# A nanobody against a bacterial GRAM domain-containing protein

## The starting design and how it sat

The starting design was a nanobody that lay across the strands of a bacterial GRAM domain-containing protein, using its framework as well as all three CDR loops. Every structure and outcome described here was computed for a predicted interface, and none was measured.

Target: MAKFQLSPGETLIGSGMMSIYLKQGLSKKPFQGNIYITNQRACFKISMMPGALDMDLPLEDIRGFSVSGVAIFTQVTIHSRTGENYSFTGFPAKKLQGWLMQLGVQKL

Starting nanobody: EVQLVESGGGVVQPGRSLRLSCAASGFTSGFYEDHWVRQAPGKGLEWIGNIGYGGSTFYNPSLKSLVTISRDDSTNTLYLQMNSLRAEDTAIYYCARLVFTDDPGFKPYWGKGTLVTVSS

A model of the two together, with the target as the first chain:
């Protein structure tokens, strides 16, 4: 498996295993993988699939995040400034919120 | 009618292993993610782990070394293997299926639970 690689000057704030909802055809489908939050960007890579990151979103392109969910199943959505929305579920959802807030990302 | 039915619970000695089953029925087609969750006496729900539509598994870090989740799609059955059981593992164990939709994203379905008692 390819290891997540940091750019020069980039530090990892946190990472965790989550599901992302990605558009496939006319609907969004869940894919399991790893989210990586750094001092420069938010990234996601689907597990067991080689190739480029499935999300690579610089912090300056993040408008904010929102939280939803049912019972213990929390959903965090990252909203881009270009109008794209990336929704995540999984155990580290509370930590993800904290990592984004640490970087100054607004909770919407 | 969709249904999730857990089985395999009971009384087991500390240090032993136990495999729980969750039989799914009535679900048609769609994308889903299956979870194991437990509730110890007097405590809240604790997430154990999941198995996604594509078969990848994620675990609660505090339980990662003690549990394995698998699914047999030919029998529509989800499994939880638990090893080195301790008294604190006494709980009602639930399976849950998150059926993914376009909006609002998912609908959860829950089993009724199976009791596991770990006693010396």
């Amino acid at each position: 498996m390819a290891k997540f690689q940091l750019s020069p000057g980039e530090t990892l704030i946190g990472s965790g295993m989550m599901s992302i909802y990605l558009k496939q055809g006319l609907s969004k489908k869940p894919f399991q993988g790893n989210i990586y939050i750094t001092n420069q960007r938010a990234c996601f890579k689907i597990s067991m699939m080689p190739g480029a990151l499935d999300m690579d979103l610089p912090l300056e392109d993040i408008r904010g995040f929102s939280v939803s969910g049912v019972a213990i199943f929390t959903q965090v959505t990252i909203h881009s400034r270009t109008g794209e929305n990336y929704s995540f579920t999984g155990f580290p959802a509370k930590k993800l919120q904290g990592w984004l807030m640490q970087l100054g990302v607004q909770k919407l | 009618e969709v249904q999730l039915v857990e089985s395999g619970g009971g009384v087991v000695q500390p240090g032993r292993s136990l495999r729980l089953s969750c039989a799914a029925s009535g679900f048609t087609s769609g994308f889903y993610e299956d979870h194991w969750v437990r509730q110890a006496p007097g405590k809240g729900l604790e997430w154990i782990g999941n198995i996604g539509y594509g078969g990848s598994t994620f675990y609660n870090p505090s339980l990662k070394s003690l549990v394995t989740i698998s699914r047999d799609d030919s029998t529509n059955t989800l499994y939880l293997q638990m090893n080195s059981l301790r008294a604190e593992d006494t709980a009602i164990y639930y399976c849950a299926r998150l059926v993914f939709t376009d909006d609002p994203g998912f609908k959860p379905y829950w089993g009724k639970g199976t009791l596991v008692t770990v006693s010396s």

Numbering runs sequentially along each chain and follows no antibody scheme.

In CDR1, Phe31 lay against target Lys29 and Pro30, and Glu33 hydrogen-bonded to target Ser19. CDR2 gathered around target Gln32, while CDR3 covered target Tyr21, Pro30, Val70, Phe73 and Thr89. The framework met the target's hydrophobic Ile72, Phe73 and Phe91. Each mutant was built on, and compared with, the best design so far, called the incumbent.

## The strand carrying target Lys29 to Gln32

Changing CDR2 glycine 52 to threonine reduced predicted binding. The glycine backbone had hydrogen-bonded to target Gln32, which threonine only grazed, and binder Ser56, Phe58 and Asn60 also lost contacts. A branched side chain probably kept the loop from approaching closely.

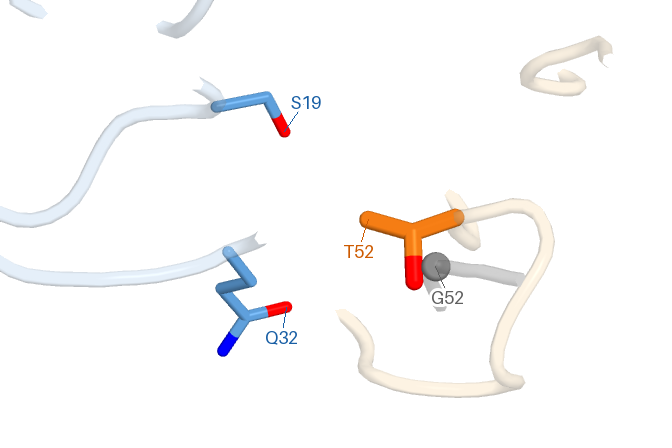
Glycine 52 to threonine, with the old residue in gray, the new in orange, and target Ser19 and Gln32 in blue. In every panel, a dashed line is a polar contact in that particular model; the text goes by what most predictions agree on, which may be fewer bonds.

Predicted binding also fell with phenylalanine 31 to glutamine in CDR1. Glutamine kept the contact with target Lys29 but gave up Pro30, suggesting that an aromatic face suited the proline ring better than an amide did.

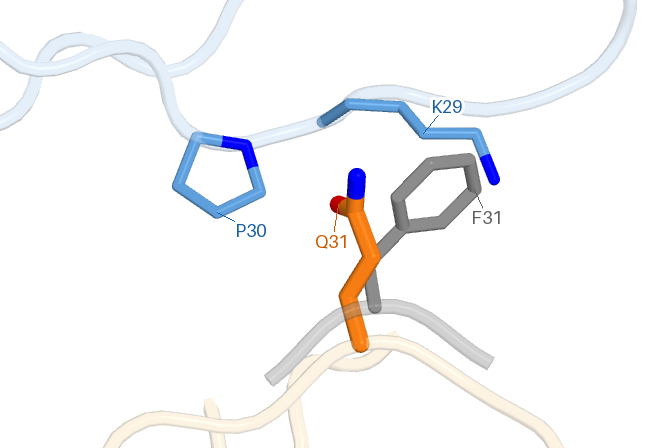
Phenylalanine 31 to glutamine, beside target Lys29 and Pro30.

A double mutant, phenylalanine 31 to leucine with CDR3 phenylalanine 106 to leucine, reduced predicted binding. Leu31 only skimmed target Lys28 through Pro30. Leu106 held target Phe73 and reached Gln75, but lost Val70 and Thr89. New contacts from binder Tyr53 and Pro104 apparently did not compensate, and the cost of each missing ring could not be separated.

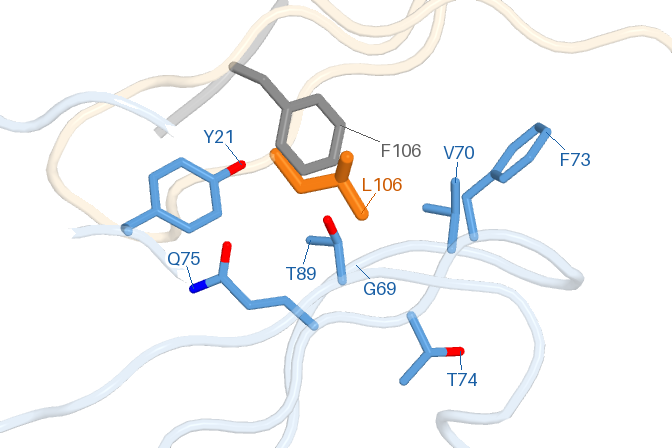
Phenylalanine 106 to leucine, among target residues including Val70, Phe73, Gln75 and Thr89.

With glycine 52 to glutamate, predicted binding was greatly reduced. The mutant could not be placed reliably, so its contacts were uncertain. As with threonine, there may have been no room for a side chain where the backbone had met target Gln32.

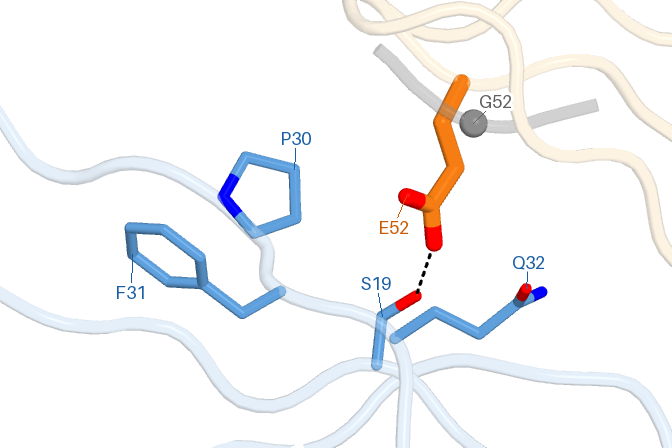
Glycine 52 to glutamate, with the target's Ser19, Pro30, Phe31 and Gln32.

Asparagine 50 to leucine, in CDR2, improved predicted binding and became the incumbent. A hydrogen bond to target Gln32 gave way to packing against the same residue, and binder Phe31 gained target Gln24. Leucine may have covered the glutamine's methylene groups without the cost of stripping water from an asparagine.

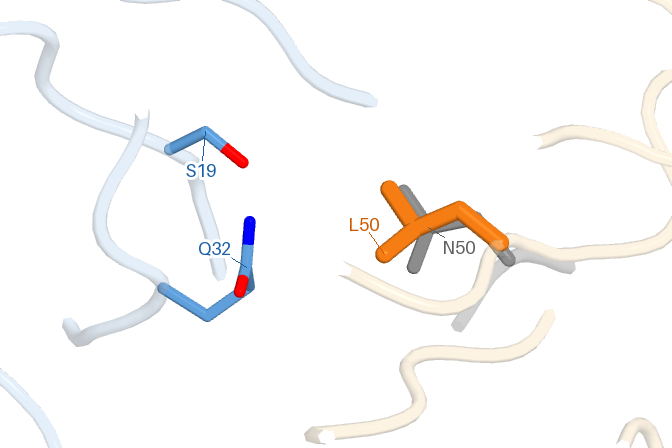
Asparagine 50 to leucine, next to target Ser19 and Gln32.

## CDR1 and CDR3 near target Tyr21, Pro30 and Gln75

In CDR3, proline 104 to glycine reduced predicted binding. Proline had made no stable contact, whereas the glycine backbone hydrogen-bonded to target Gln75. Binder Phe31 lost target Gln24, however, which may have offset the new bond.

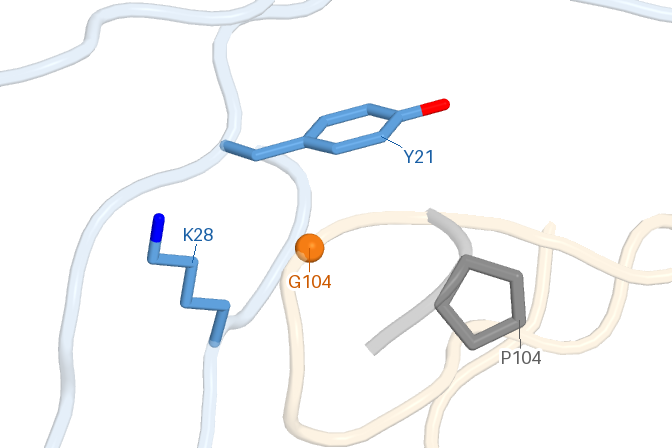
Proline 104 to glycine near target Tyr21 and Lys28, with the old binder laid onto the new pose.

The CDR1 substitution tyrosine 32 to arginine lowered predicted binding. Tyrosine had brushed target Pro30, and arginine found no lasting partner. Binder Tyr53 traded packing on target Lys29 for a backbone hydrogen bond to Gln32. Positive charge was possibly unwelcome near the target's lysines.

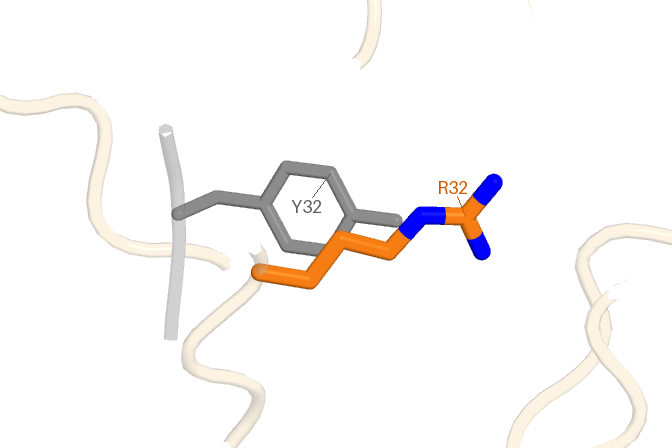
Tyrosine 32 to arginine, with no target residue close enough to draw.

Predicted binding was essentially unchanged by glycine 105 to alanine in CDR3, and glycine stayed. It had lightly touched target Tyr21 and Gln75, and alanine grazed only the latter, so the methyl group seemed to add little.

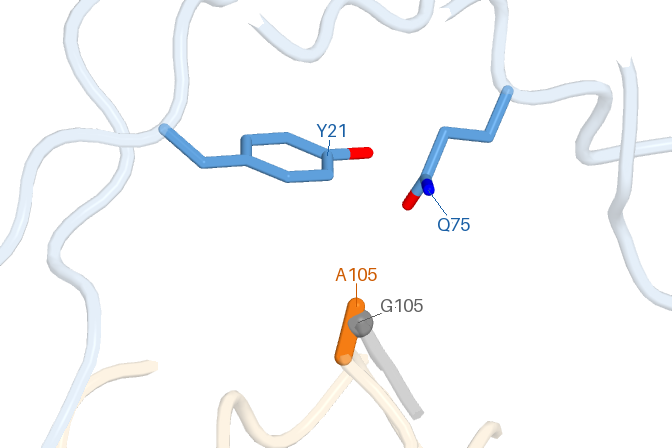
Glycine 105 to alanine, near target Tyr21 and Gln75.

Together, phenylalanine 100 to valine and aspartate 102 to leucine improved predicted binding, and both CDR3 substitutions were kept. Val100 retained target Tyr21 and Pro30 and added Lys28. Leu102 settled against target Ser27, where aspartate had made only glancing contacts. Binder Glu33 gained target Pro30, while binder Phe31 lost target Gln24. The loop probably fitted this strand more closely, though neither substitution could be credited alone.

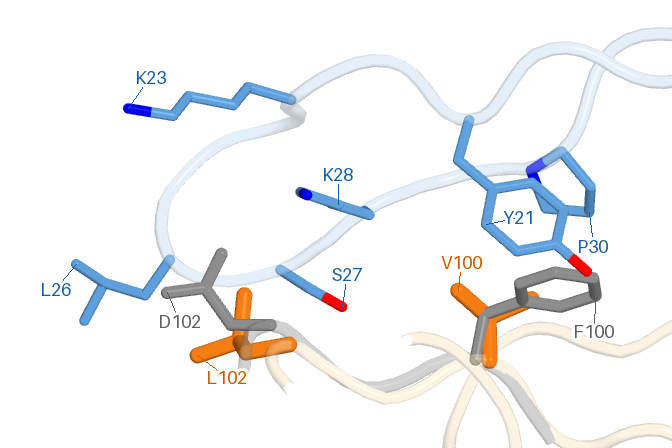
Phenylalanine 100 to valine and aspartate 102 to leucine, with target residues including Tyr21, Ser27, Lys28 and Pro30.

Made on this incumbent, proline 104 to glycine improved predicted binding and was carried forward. Here proline already had the backbone hydrogen bond to target Gln75, and glycine preserved it. Binder Phe31 regained target Gln24, and binder Phe106 exchanged target Tyr21 for Gln75. The reversal suggested that flexibility helped only once positions 100 and 102 had changed.

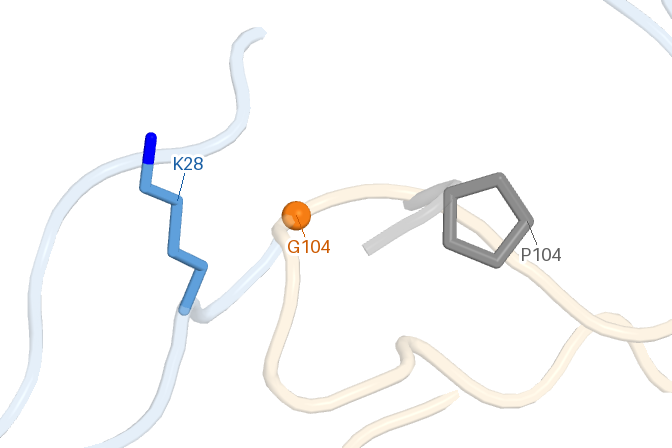
Proline 104 to glycine beside target Lys28, with the old binder superimposed on the new pose.

## The surfaces around target Gln32 and Phe73

Serine 56 to asparagine in CDR2 left predicted binding about level and was not adopted. Both small polar residues rested against target Gln32, and the amide added no contact.

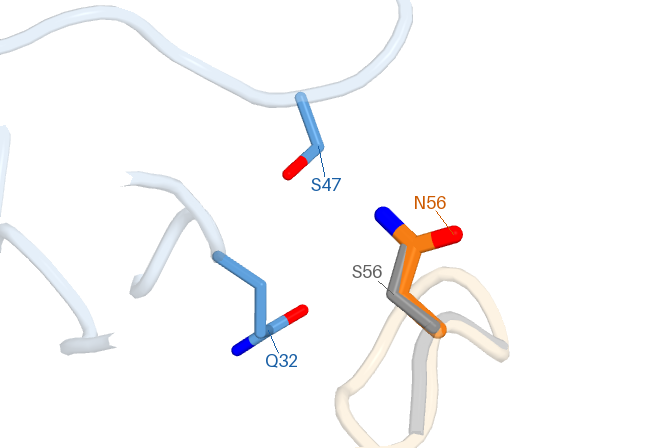
Serine 56 to asparagine, with target Gln32 and Ser47.

Shortening CDR3 leucine 98 to valine made little difference to predicted binding, so leucine remained. Both touched target Phe73. Binder Pro108 gained that ring too, while binder Phe106 swapped target Thr89 for Tyr21, as though the neighbors had adjusted to the smaller residue.

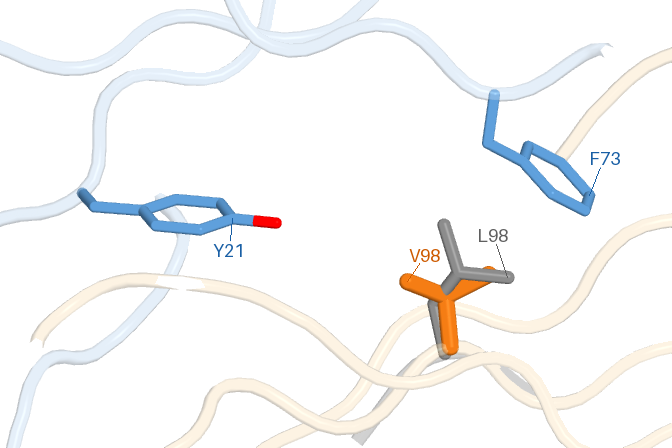
Leucine 98 to valine, beside target Tyr21 and Phe73.

Combining valine 100 to leucine with glycine 104 to leucine sharply reduced predicted binding. Both positions kept their contacts, with Leu100 adding target Lys29 and Leu104 adding target Lys28. Yet binder Phe31 lost target Gln24, and binder Tyr53 lost target Lys29. The bulkier CDR3 may have displaced the other loops, through either substitution or both.

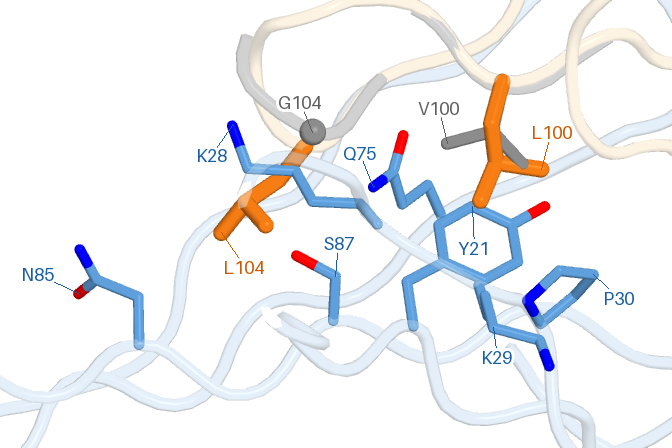
Valine 100 to leucine and glycine 104 to leucine, among target residues including Tyr21, Lys28, Lys29, Pro30 and Gln75.

Predicted binding held steady with phenylalanine 58 to valine in CDR2, and the incumbent stood. Valine kept target Met17 and Gln32 while giving up Met18 and Gly33, so the ring's extra reach appeared dispensable.

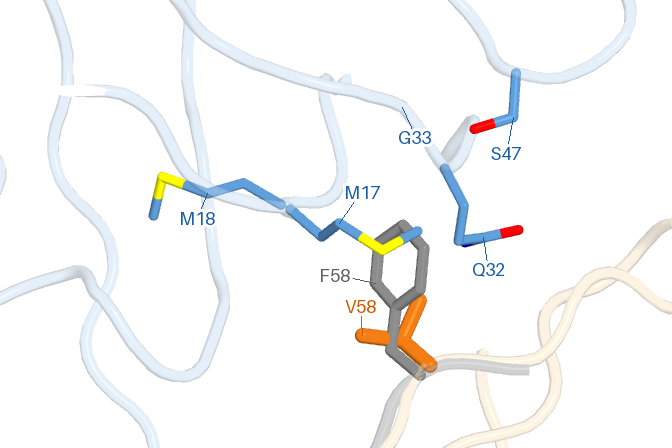
Phenylalanine 58 to valine, with target Met17, Met18, Gln32, Gly33 and Ser47.

Serine 56 to isoleucine improved predicted binding and joined the incumbent. Like serine and asparagine, isoleucine lay against target Gln32, so its larger nonpolar surface was a plausible advantage. Elsewhere the changes were mixed: target Pro30 gained binder Tyr53 but lost binder Phe31 and Glu33, and binder Leu102 left target Ser27.

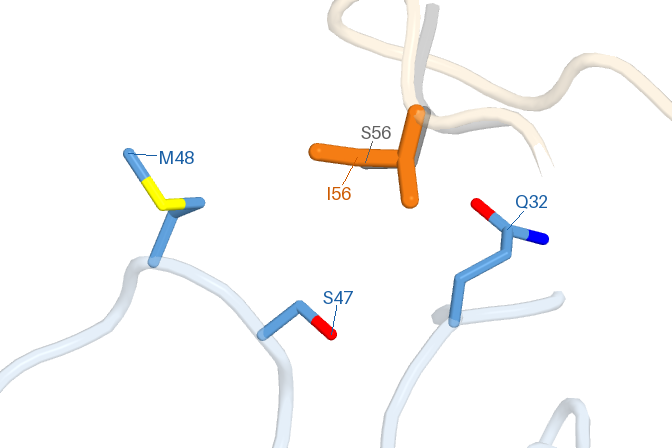
Serine 56 to isoleucine, near target Gln32, Ser47 and Met48.

## The patches at target Tyr21, Lys29 and Phe73

Leucine 98 to tyrosine brought a large reduction in predicted binding. Tyrosine kept target Phe73 and reached Tyr21 and Thr89, and CDR1 made new contacts. However, binder Leu45, Phe31 and Tyr53 parted from target Ile72, Ser27 and Lys29, respectively. The larger ring may have shifted how the whole nanobody sat.

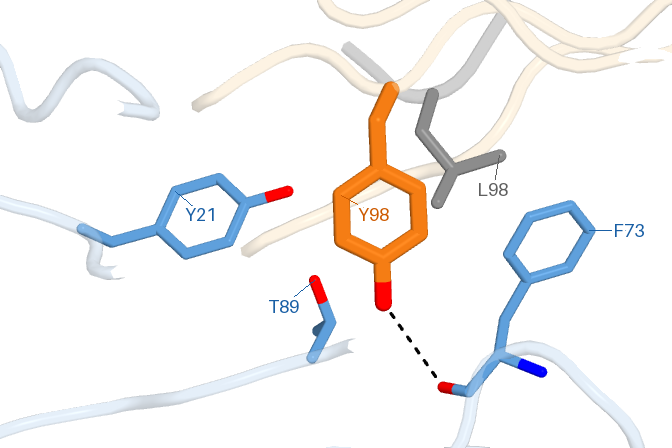
Leucine 98 to tyrosine, among target Tyr21, Phe73 and Thr89.

After tyrosine 53 to aspartate in CDR2, predicted binding was much the same, and tyrosine was retained. Aspartate lost target Pro30 but stayed against Lys29 and formed a salt bridge with it, apparently an even trade.

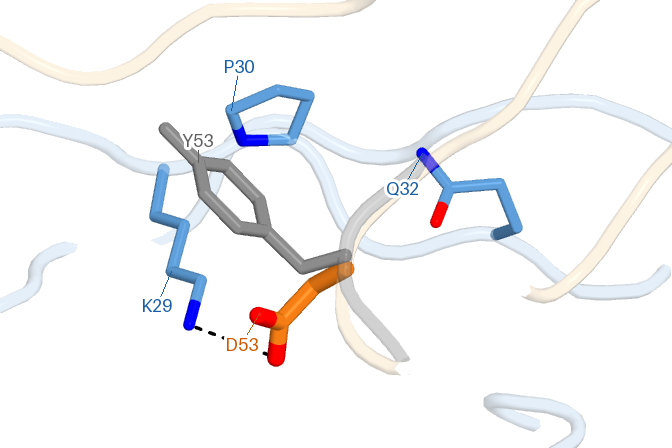
Tyrosine 53 to aspartate, with target Lys29, Pro30 and Gln32.

Changing phenylalanine 106 to arginine greatly reduced predicted binding. The ring had covered target Phe73, Gln75 and Thr89, whereas the mutant yielded no trustworthy arrangement from which to read contacts. A charge was probably hard to bury against this partly hydrophobic patch.

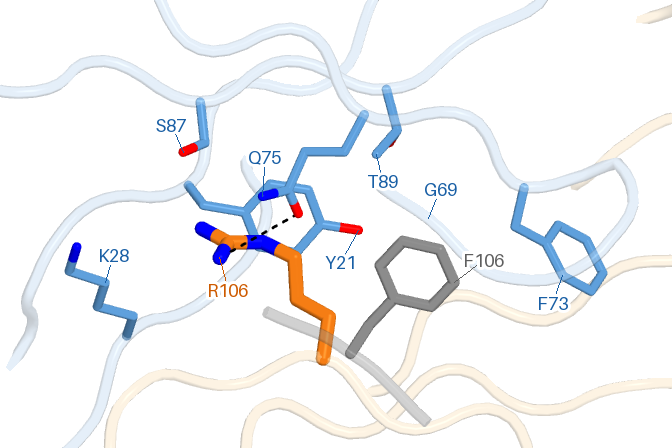
Phenylalanine 106 to arginine, with target residues including Tyr21, Phe73, Gln75 and Thr89.

Leucine 98 to valine, repeated with Ile56 in place, reduced predicted binding steeply. Valine now lost target Phe73 and merely brushed Tyr21. Binder Gly104 lost its hydrogen bond to target Gln75, and target Pro30 passed from binder Tyr53 back to CDR1. Only position 56 distinguished this mutant from the tolerated one, and the contacts did not reveal how the two sites were coupled.

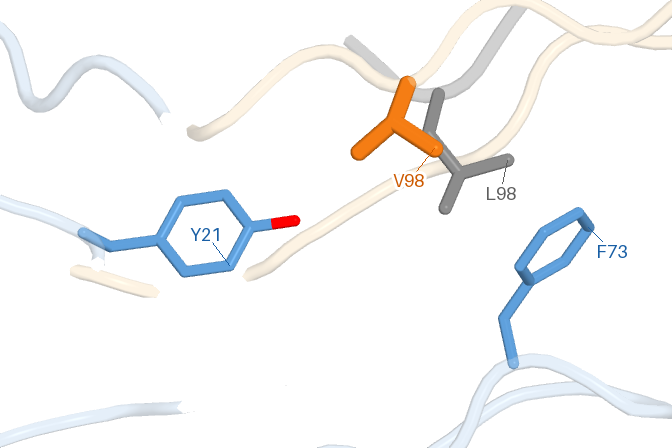
Leucine 98 to valine, shown with target Tyr21 and Phe73.

## The whole interface

The best design carried asparagine 50 to leucine, serine 56 to isoleucine, phenylalanine 100 to valine, aspartate 102 to leucine and proline 104 to glycine. Its predicted binding was greatly improved over the start, and its interface was modelled with confidence.

Final nanobody: EVQLVESGGGVVQPGRSLRLSCAASGFTSGFYEDHWVRQAPGKGLEWIGLIGYGGITFYNPSLKSLVTISRDDSTNTLYLQMNSLRAEDTAIYYCARLVVTLDGGFKPYWGKGTLVTVSS

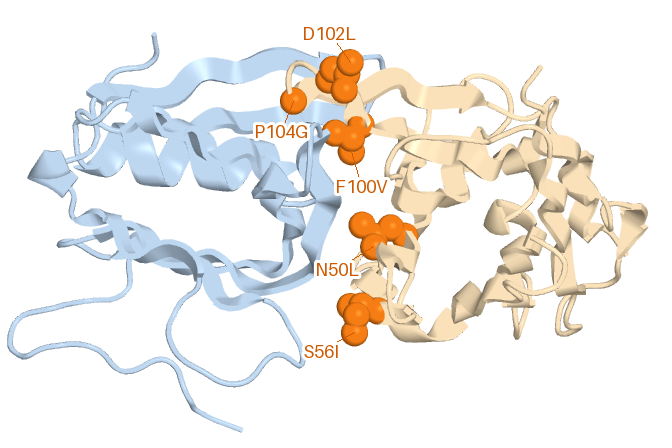
The final complex, with the target in pale blue, the binder in pale orange and the side chains that differ from the start as orange spheres.

The predictions favored aliphatic side chains at binder positions 50 and 56 around target Gln32, with glycine at 52. At target Phe73 they favored binder Phe106 and the medium-sized Leu98. Along the strand bearing target Lys28 to Pro30, they preferred an aromatic binder Phe31 and the nonpolar pair Val100 and Leu102. With that pair present, binder Gly104 suited the backbone contact to target Gln75.

Binder Glu33, which hydrogen-bonded to target Ser19 and Gln32 in the final model, was never varied, nor were the framework residues covering target Ile72, Phe73 and Phe91. Binder positions 53, 58 and 105 each tolerated the one substitution tried.

The predictions disfavored threonine or glutamate at binder position 52, arginine at 32 or 106, tyrosine at 98, and added bulk at 100 and 104 together. Valine at 98 was neutral in one background and very costly in another, and glycine at 104 reversed its effect, so such substitutions deserve another look whenever the incumbent changes.